A histidine on one helix of the target, a bacterial HEPN domain-containing protein, lies against aromatic side chains of a 64-residue helical minibinder, in a site that is largely rimmed with charges. All structures here are modelled, and every verdict on binding is a prediction drawn from them, with nothing measured.

Target sequence: MNSEPNINSVLRKAKYKLKTAHIDFENGQYDDAVSRAYYAVYHAMTAALLFKGQVYSSHARTIGAFNRDLIKSGVFPKNFTRMIHDLFDDRQLGDYDVDMSFEREIAEKNIKNAEMILSAVEKYLFG

Starting binder: DEARDFYEFMKDYLEELIENAESEEEKEKWKSVLEKFEEAFEEFAEENGEPSEEFYEEFRSLLR

The two are predicted to dock like this:
């Protein structure tokens, strides 16, 4: 039995964030695109953990649990660890370093990685 | 321990860098960083707290 309908609504939030990241990217708003790409992945991880009956109150704890139960377990590929780290770290730099400005290449990479993770999570939940 | 889960995530990240290193020089660099990370984080893992922003800043500097 799945936990409540929150899984579907959280996954819809993830998809909306990724769509908006694409719009920001196409408009040259690369810092915003990087931030939204991370939040898409954050919501995707939250949805996958909800499916396992787990909820966490911080980004770090959510990432740690996702890595433990869904990457180290073999559900998702090992390279997701690196992709999630880069998404998280780039969002942290963008949010807290007032002089930081991302280039198009970084934003494009982060969106592609977020798409891969979101697609894999969606398949895990509904496939 | 949830704080240990994030520590393990960061450790796994470094191990992936080691596994995917394109040269022996790069591999040895990441192994050295992993060793320093394990030494630096041991104190945080025992204090039952979340990693601080200072910890993440130190970790990023180890990647340089």
């Amino acid at each position: 039995m799945n936990s409540e309908p929150n899984i579907n609504s959280v996954l819809r939030k993830a998809k909306y964030k990724l769509k908006t990241a694409h719009i920001d990217f196409e408009n040259g708003q690369y810092d915003d695109a990087v931030s939204r790409a991370y939040y898409a992945v954050y919501h995707a991880m939250t949805a996958a953990l909800l499916f396992k009956g787990q909820v966490y109150s911080s980004h770090a704890r959510t990432i740690g649990a996702f890595n433990r139960d869904l990457i180290k377990s073999g559900v998702f590929p090992k390279n997701f660890t690196r992709m999630i780290h880069d998404l998280f770290d780039d969002r942290q730099l963008g949010d807290y370093d007032v002089d930081m400005s991302f280039e198009r290449e970084i934003a494009e990479k982060n969106i592609k990685n977020a798409e891969m993770i979101l697609s894999a999570v969606e398949k895990y939940l509904f496939g | 321990d949830e704080a240990r889960d994030f520590y393990e995530f960061m450790k796994d990240y470094l191990e992936e860098l080691i596994e995917n290193a394109e040269s022996e020089e790069e591999k040895e660099k990441w192994k050295s960083v992993l060793e320093k990370f394990e030494e630096a984080f041991e104190e945080f893992a025992e204090e039952n707290g979340e990693p601080s922003e200072e910890f993440y800043e130190e970790f990023r500097s180890l990647l340089r």

Each design applies swaps to the incumbent, the best binder so far, and is compared with it.

## Design 1: M10L

What happens with M10L, in the binder's first helix?

Prediction: The swap is expected to help, and it is kept. Met10 rests against target His85, whereas Leu10 only grazes it. Elsewhere, binder Pro51 meets target Ala60, and binder Tyr56 gains a hydrogen bond to target Asp89. The shorter side chain may let the binder settle differently, since its own contacts do not explain the gain.

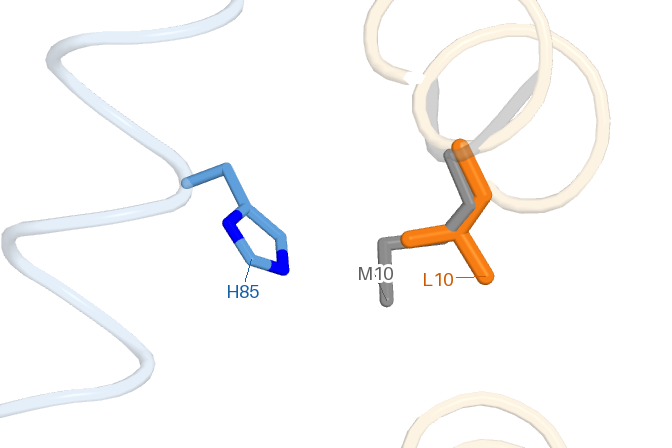
M10L beside target His85, with the old side chain in gray, the new one in orange and target residues in blue. Here and below, any dashes link polar atoms that lie close in one sampled model; the discussion ignores those that don't recur across predictions.

## Design 2: F9Y

How does F9Y, which adds a hydroxyl to a first-helix ring, affect the interface?

Prediction: The modelled interface deteriorates, so Phe9 stays. Phe9 nestles among target Ile63, Asn67, Thr81, Ile84 and His85. Tyr9 hydrogen-bonds to His85 but loses Ile84, and binder Phe6 leaves target Ile63. The hydroxyl probably disturbs a snug, partly nonpolar pocket more than its hydrogen bond repays.

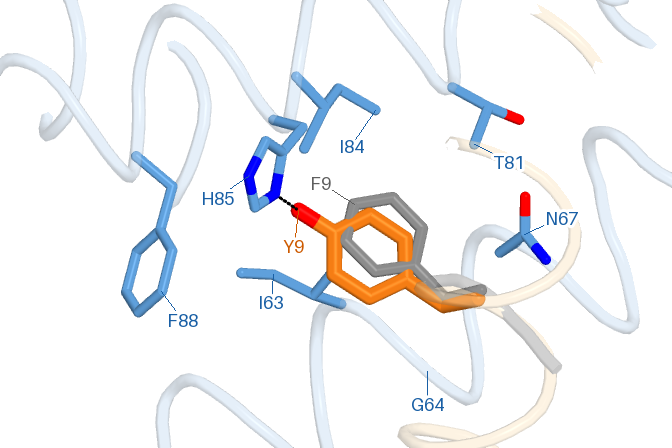
F9Y among target Ile63, Asn67, Thr81, Ile84 and His85.

## Design 3: D1N and E16I

What follows from D1N at the N-terminus and E16I in the first helix?

Prediction: The pair is predicted to improve binding and carries forward. Binder residue 1 has no lasting target contact in either form. Glu16 touches target Asn79 and Arg82, hydrogen-bonding to the latter's backbone, while Ile16 lies against target Lys78, Thr81 and Arg82. The carbon stems of lysine and arginine can offer a nonpolar surface, which may suit isoleucine, but neither swap is tested alone.

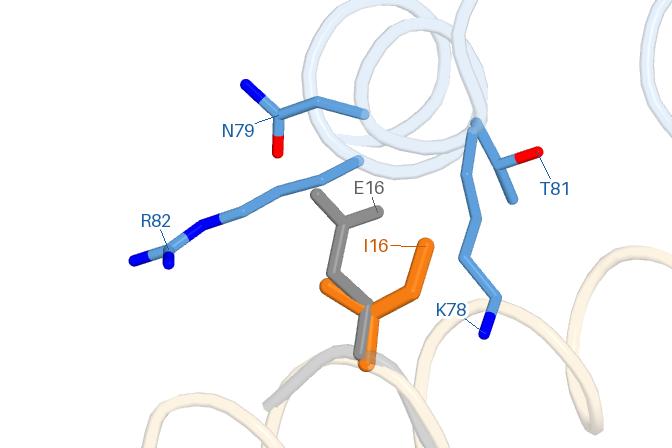
E16I with target Lys78, Asn79, Thr81 and Arg82.

## Design 4: D12H and R60M

How does the binder fare with D12H in the first helix and R60M in the third?

Prediction: It is a far poorer predicted binder, and both swaps are dropped. His12 keeps Asp12's hydrogen bond to target Asn67 and adds one to Thr81, but loses the salt bridge to Lys72. Met60 trades Arg60's salt bridge with target Asp89 for packing against His85, Phe88 and Asp89, while binder Arg64 takes over that bridge. Binder Ile16, Glu50 and Tyr56 also lose contacts. The broken charge pairs may contribute, though the blame cannot be divided.

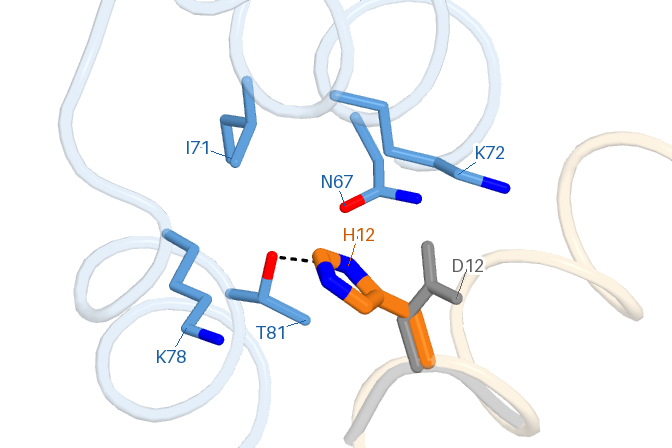
D12H near target Asn67, Lys72 and Thr81.

## Design 5: L63V

Does L63V, near the end of the third helix, matter?

Prediction: Modelled binding is essentially unchanged, and the incumbent stands. Binder Leu63 only brushes target His85, and Val63 has no persistent contact. There seems to be little here to lose.

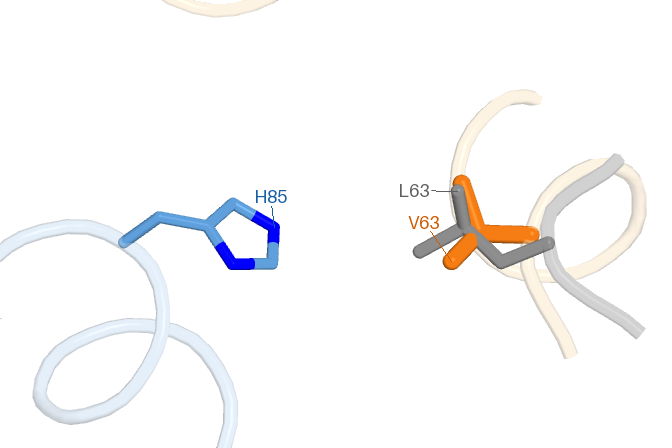
L63V near target His85.

## Design 6: E50W and F59I

What comes of E50W, in the loop before the third helix, with F59I in that helix?

Prediction: The design badly underperforms in silico and is set aside. Glu50 hydrogen-bonds to target Ser58 and forms a salt bridge with Arg61, while Phe59 leans on target His85. Neither replacement stays in touch with the target, and binder Tyr56 loses its hydrogen bond to His85 and its packing against Asp89. Either the missing charge or the missing ring could be responsible.

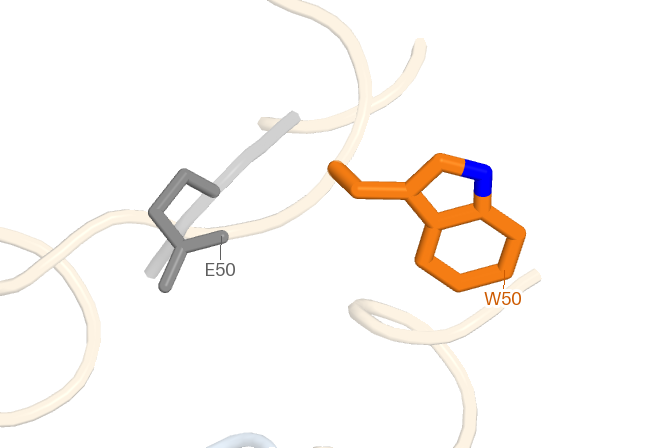
E50W, with the old binder laid onto the new pose and no target residue close enough to be drawn.

## Design 7: Y56H

What does Y56H do in the binder's third helix?

Prediction: It makes no clear difference and is not adopted. Binder Tyr56 hydrogen-bonds to target His85 and Asp89 and lies against Phe88 and Asp89. His56 keeps only Phe88. Meanwhile, the backbone of binder Asn48 gains a hydrogen bond to target Arg61, and binder Arg60 presses against target Asp89. The tyrosine's hydrogen bonds appear dispensable, or at least replaceable.

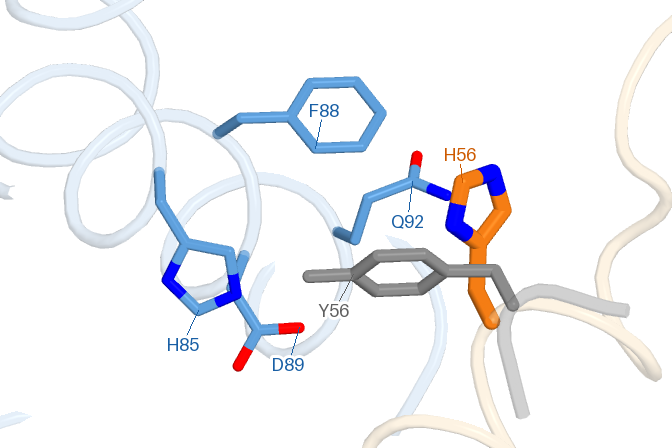
Y56H facing target His85, Phe88, Asp89 and Gln92.

## Design 8: Y56F and F59Y

What if Y56F and F59Y move a hydroxyl one turn along the third helix?

Prediction: This is a better predicted binder and becomes the incumbent. Phe56 keeps the contact with target Phe88 but gives up His85 and Asp89. Tyr59 rests on His85, as Phe59 does, and adds a hydrogen bond to it. Binder Asn48 again bonds to target Arg61 through its backbone. Position 59 may be the better place for a hydroxyl, although the credit belongs to the pair.

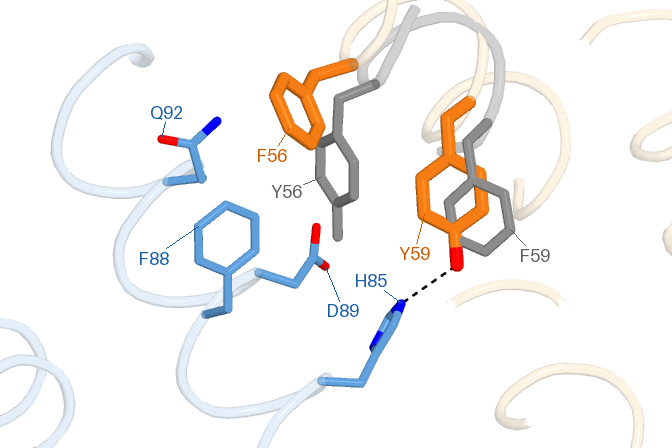
Y56F and F59Y beside target His85, Phe88, Asp89 and Gln92.

## Design 9: Y59T

What is the effect of Y59T, a smaller hydroxyl-bearing residue at the same spot?

Prediction: The swap is predicted to impair binding severely, so Tyr59 remains. Thr59 loses both the packing and the hydrogen bond with target His85. Binder Asn48, Glu50 and Pro51 also lose contacts with target Arg61, Ser58 and Ala60, respectively. A long aromatic side chain seems necessary to reach the histidine, which fits the lost contact of Ile59 earlier.

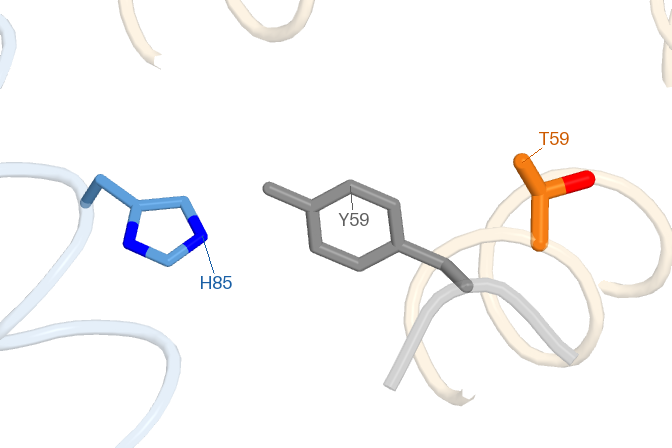
Y59T opposite target His85.

## Design 10: E19W and E50I

How do E19W in the first helix and E50I in the loop play out?

Prediction: They are expected to hurt greatly and are discarded. In the incumbent, Glu19 pairs with target Lys78, and Glu50 with target Arg61 and Ser58. The variant cannot be placed reliably, so its contacts are unknown. Removing acids that face basic residues is a plausible cause.

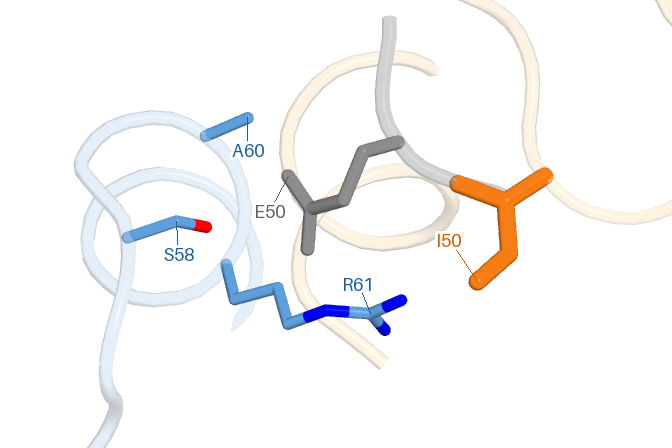
E50I near target Ser58, Ala60 and Arg61, with the variant laid onto the earlier design's pose.

## Design 11: F9L and P51R

Where do F9L in the first helix and P51R in the loop lead?

Prediction: The modelled interface deteriorates sharply, and the incumbent holds. Binder Phe9 fills its pocket and Pro51 sits against target Ala60, but the variant has no trustworthy bound arrangement. Leucine may underfill the pocket, while arginine would loosen the loop and bring positive charge near target Arg61. These effects cannot be separated.

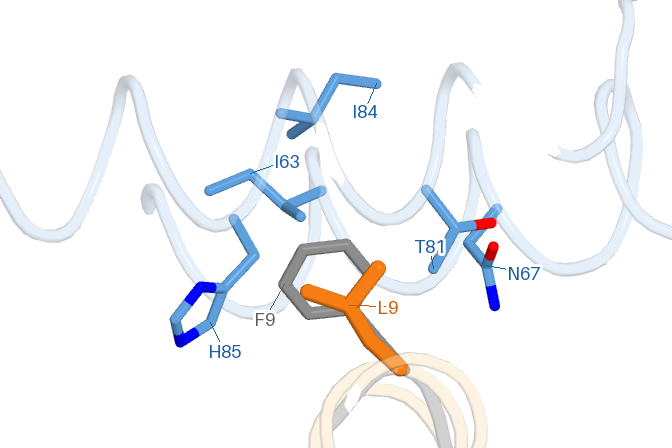
F9L with target Ile63, Asn67, Thr81, Ile84 and His85.

## Design 12: F6V and E8D

What results when F6V and E8D shorten two first-helix side chains?

Prediction: The design outperforms the incumbent in silico and replaces it. Phe6 contacts target Ala60 and Ile63, whereas Val6 keeps only Ala60. Binder residue 8 skims target Asn67 in both forms. Binder Pro51 now reaches target Arg61, and Phe56 reaches target Ala60, although binder Asn48, Glu50 and Arg60 each lose an interaction. Less bulk at position 6 may let its neighbours close in, but that swap is not isolated.

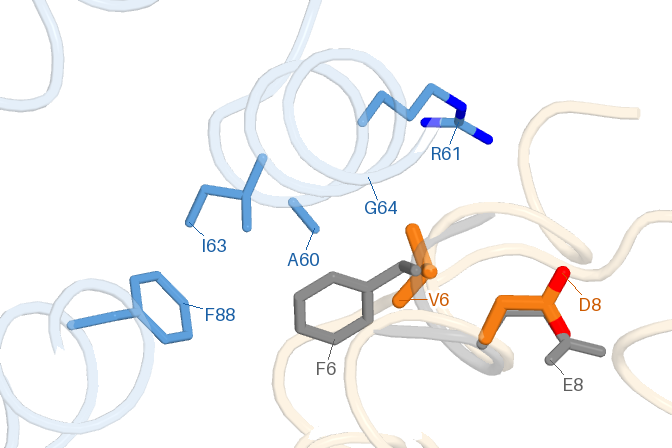
F6V and E8D with target Ala60, Arg61, Ile63, Gly64 and Phe88.

## Design 13: S52T and R60Y

What changes with S52T in the loop and R60Y in the third helix?

Prediction: Expected binding stays about level, and neither swap is kept. Binder residue 52 remains clear of the target. Arg60 by now only grazes target Asp89 and Gln92, while Tyr60 lies against Asp89, and binder Val6 picks up target Arg61. In this setting, the binder does not appear to need a charge at position 60.

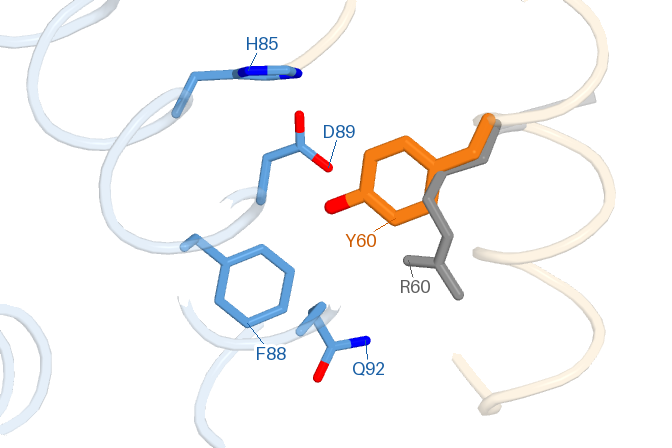
R60Y near target His85, Phe88, Asp89 and Gln92.

## Design 14: Y13Q and R60W

How does Y13Q in the first helix combine with R60W in the third?

Prediction: The pair is predicted to impair binding heavily and is dropped. Binder Tyr13 lies against target Arg82 and His85, while Arg60 is peripheral. The model finds no dependable placement for the variant. Since tyrosine seems tolerated at position 60, the lost ring at 13 is a reasonable suspect, though tryptophan's bulk could also matter.

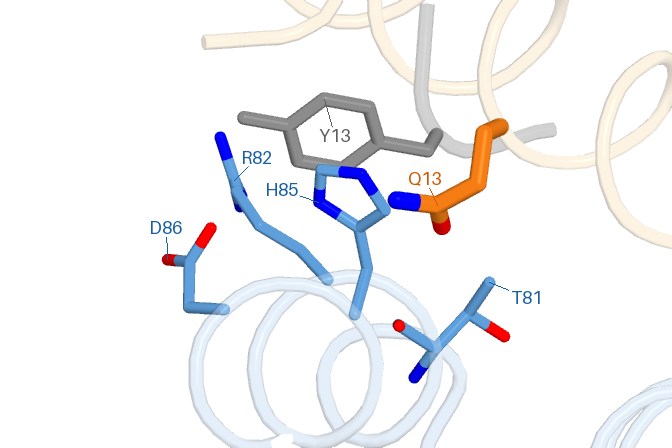
Y13Q beside target Thr81, Arg82, His85 and Asp86.

## Design 15: E50M and E53P

What about E50M in the loop with E53P at the start of the third helix?

Prediction: This is a poorer predicted binder, and both glutamates stay. Met50 touches target Ser58 and Arg61 but cannot form Glu50's salt bridge. Pro53 loses Glu53's faint contact with target Tyr96, and binder Pro51 slips off Arg61. Packing may be a weak substitute for the charge pair, although the new proline could also shift the backbone.

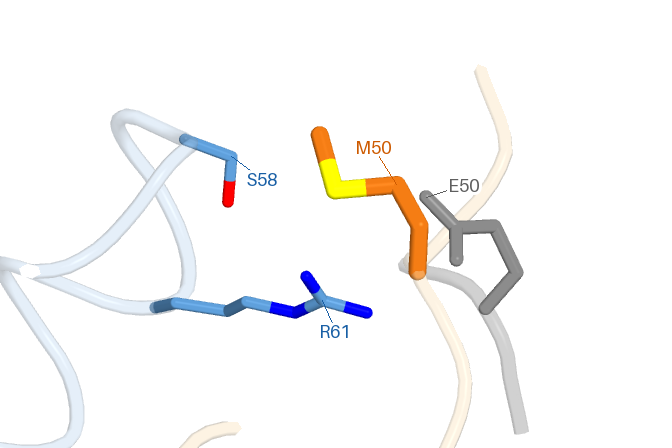
E50M next to target Ser58 and Arg61.

## Design 16: F9M and P51E

What do F9M in the first helix and P51E in the loop bring?

Prediction: The design falls far short of the incumbent in silico and is not kept. The swaps remove the pocket-filling ring of Phe9 and the proline that meets target Ala60 and Arg61, and the variant's position on the target is uncertain. Even an acid that might suit Arg61 does not rescue it. Either shape could be the one that matters.

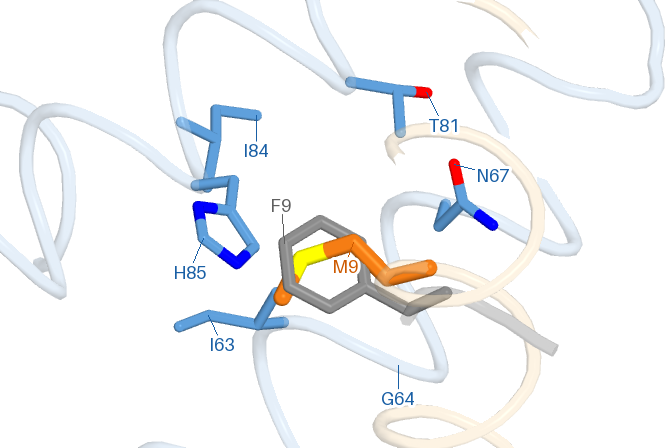
F9M among target Ile63, Asn67, Thr81, Ile84 and His85, with the variant laid onto the earlier design's pose.

## What the predictions favor

The best overall is design 12, carrying D1N, F6V, E8D, M10L, E16I, Y56F and F59Y. It is a far better predicted binder than the start, and its interface is modelled with confidence.

Final binder: NEARDVYDFLKDYLEILIENAESEEEKEKWKSVLEKFEEAFEEFAEENGEPSEEFFEEYRSLLR

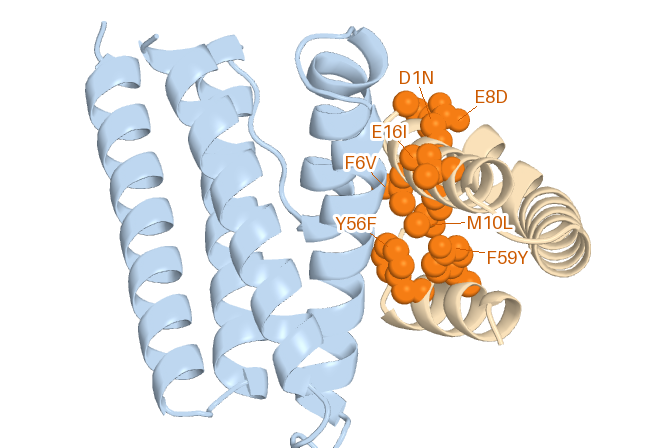
The final complex, with the target in pale blue, the binder in pale orange and side chains that differ from the start as orange spheres.

The predictions favor aromatic rings around target His85. Binder Phe9 fills the pocket beside it, Tyr59 reaches it with both ring and hydroxyl, and Tyr13 covers it along with target Arg82. Single swaps support positions 9 and 59, while the case for 13 rests on a paired swap.

Around this core, the models favor compact nonpolar residues at binder positions 6, 10 and 16, proline at 51, and a ring at 56 against target Phe88. At the rim, they retain acids facing basic residues: binder Glu2 and Glu50 with target Arg61, Asp5 with Arg68, Asp12 with Lys72, and Glu19 with Lys78. Glu2 and Asp5 are never varied, and the others change only alongside a second swap.

The changes to avoid, on these predictions, are a hydroxyl at binder position 9 and a short side chain at 59. Less certainly, so are losing the ring at 9 or 13, replacing Pro51, and removing the acids that form those salt bridges.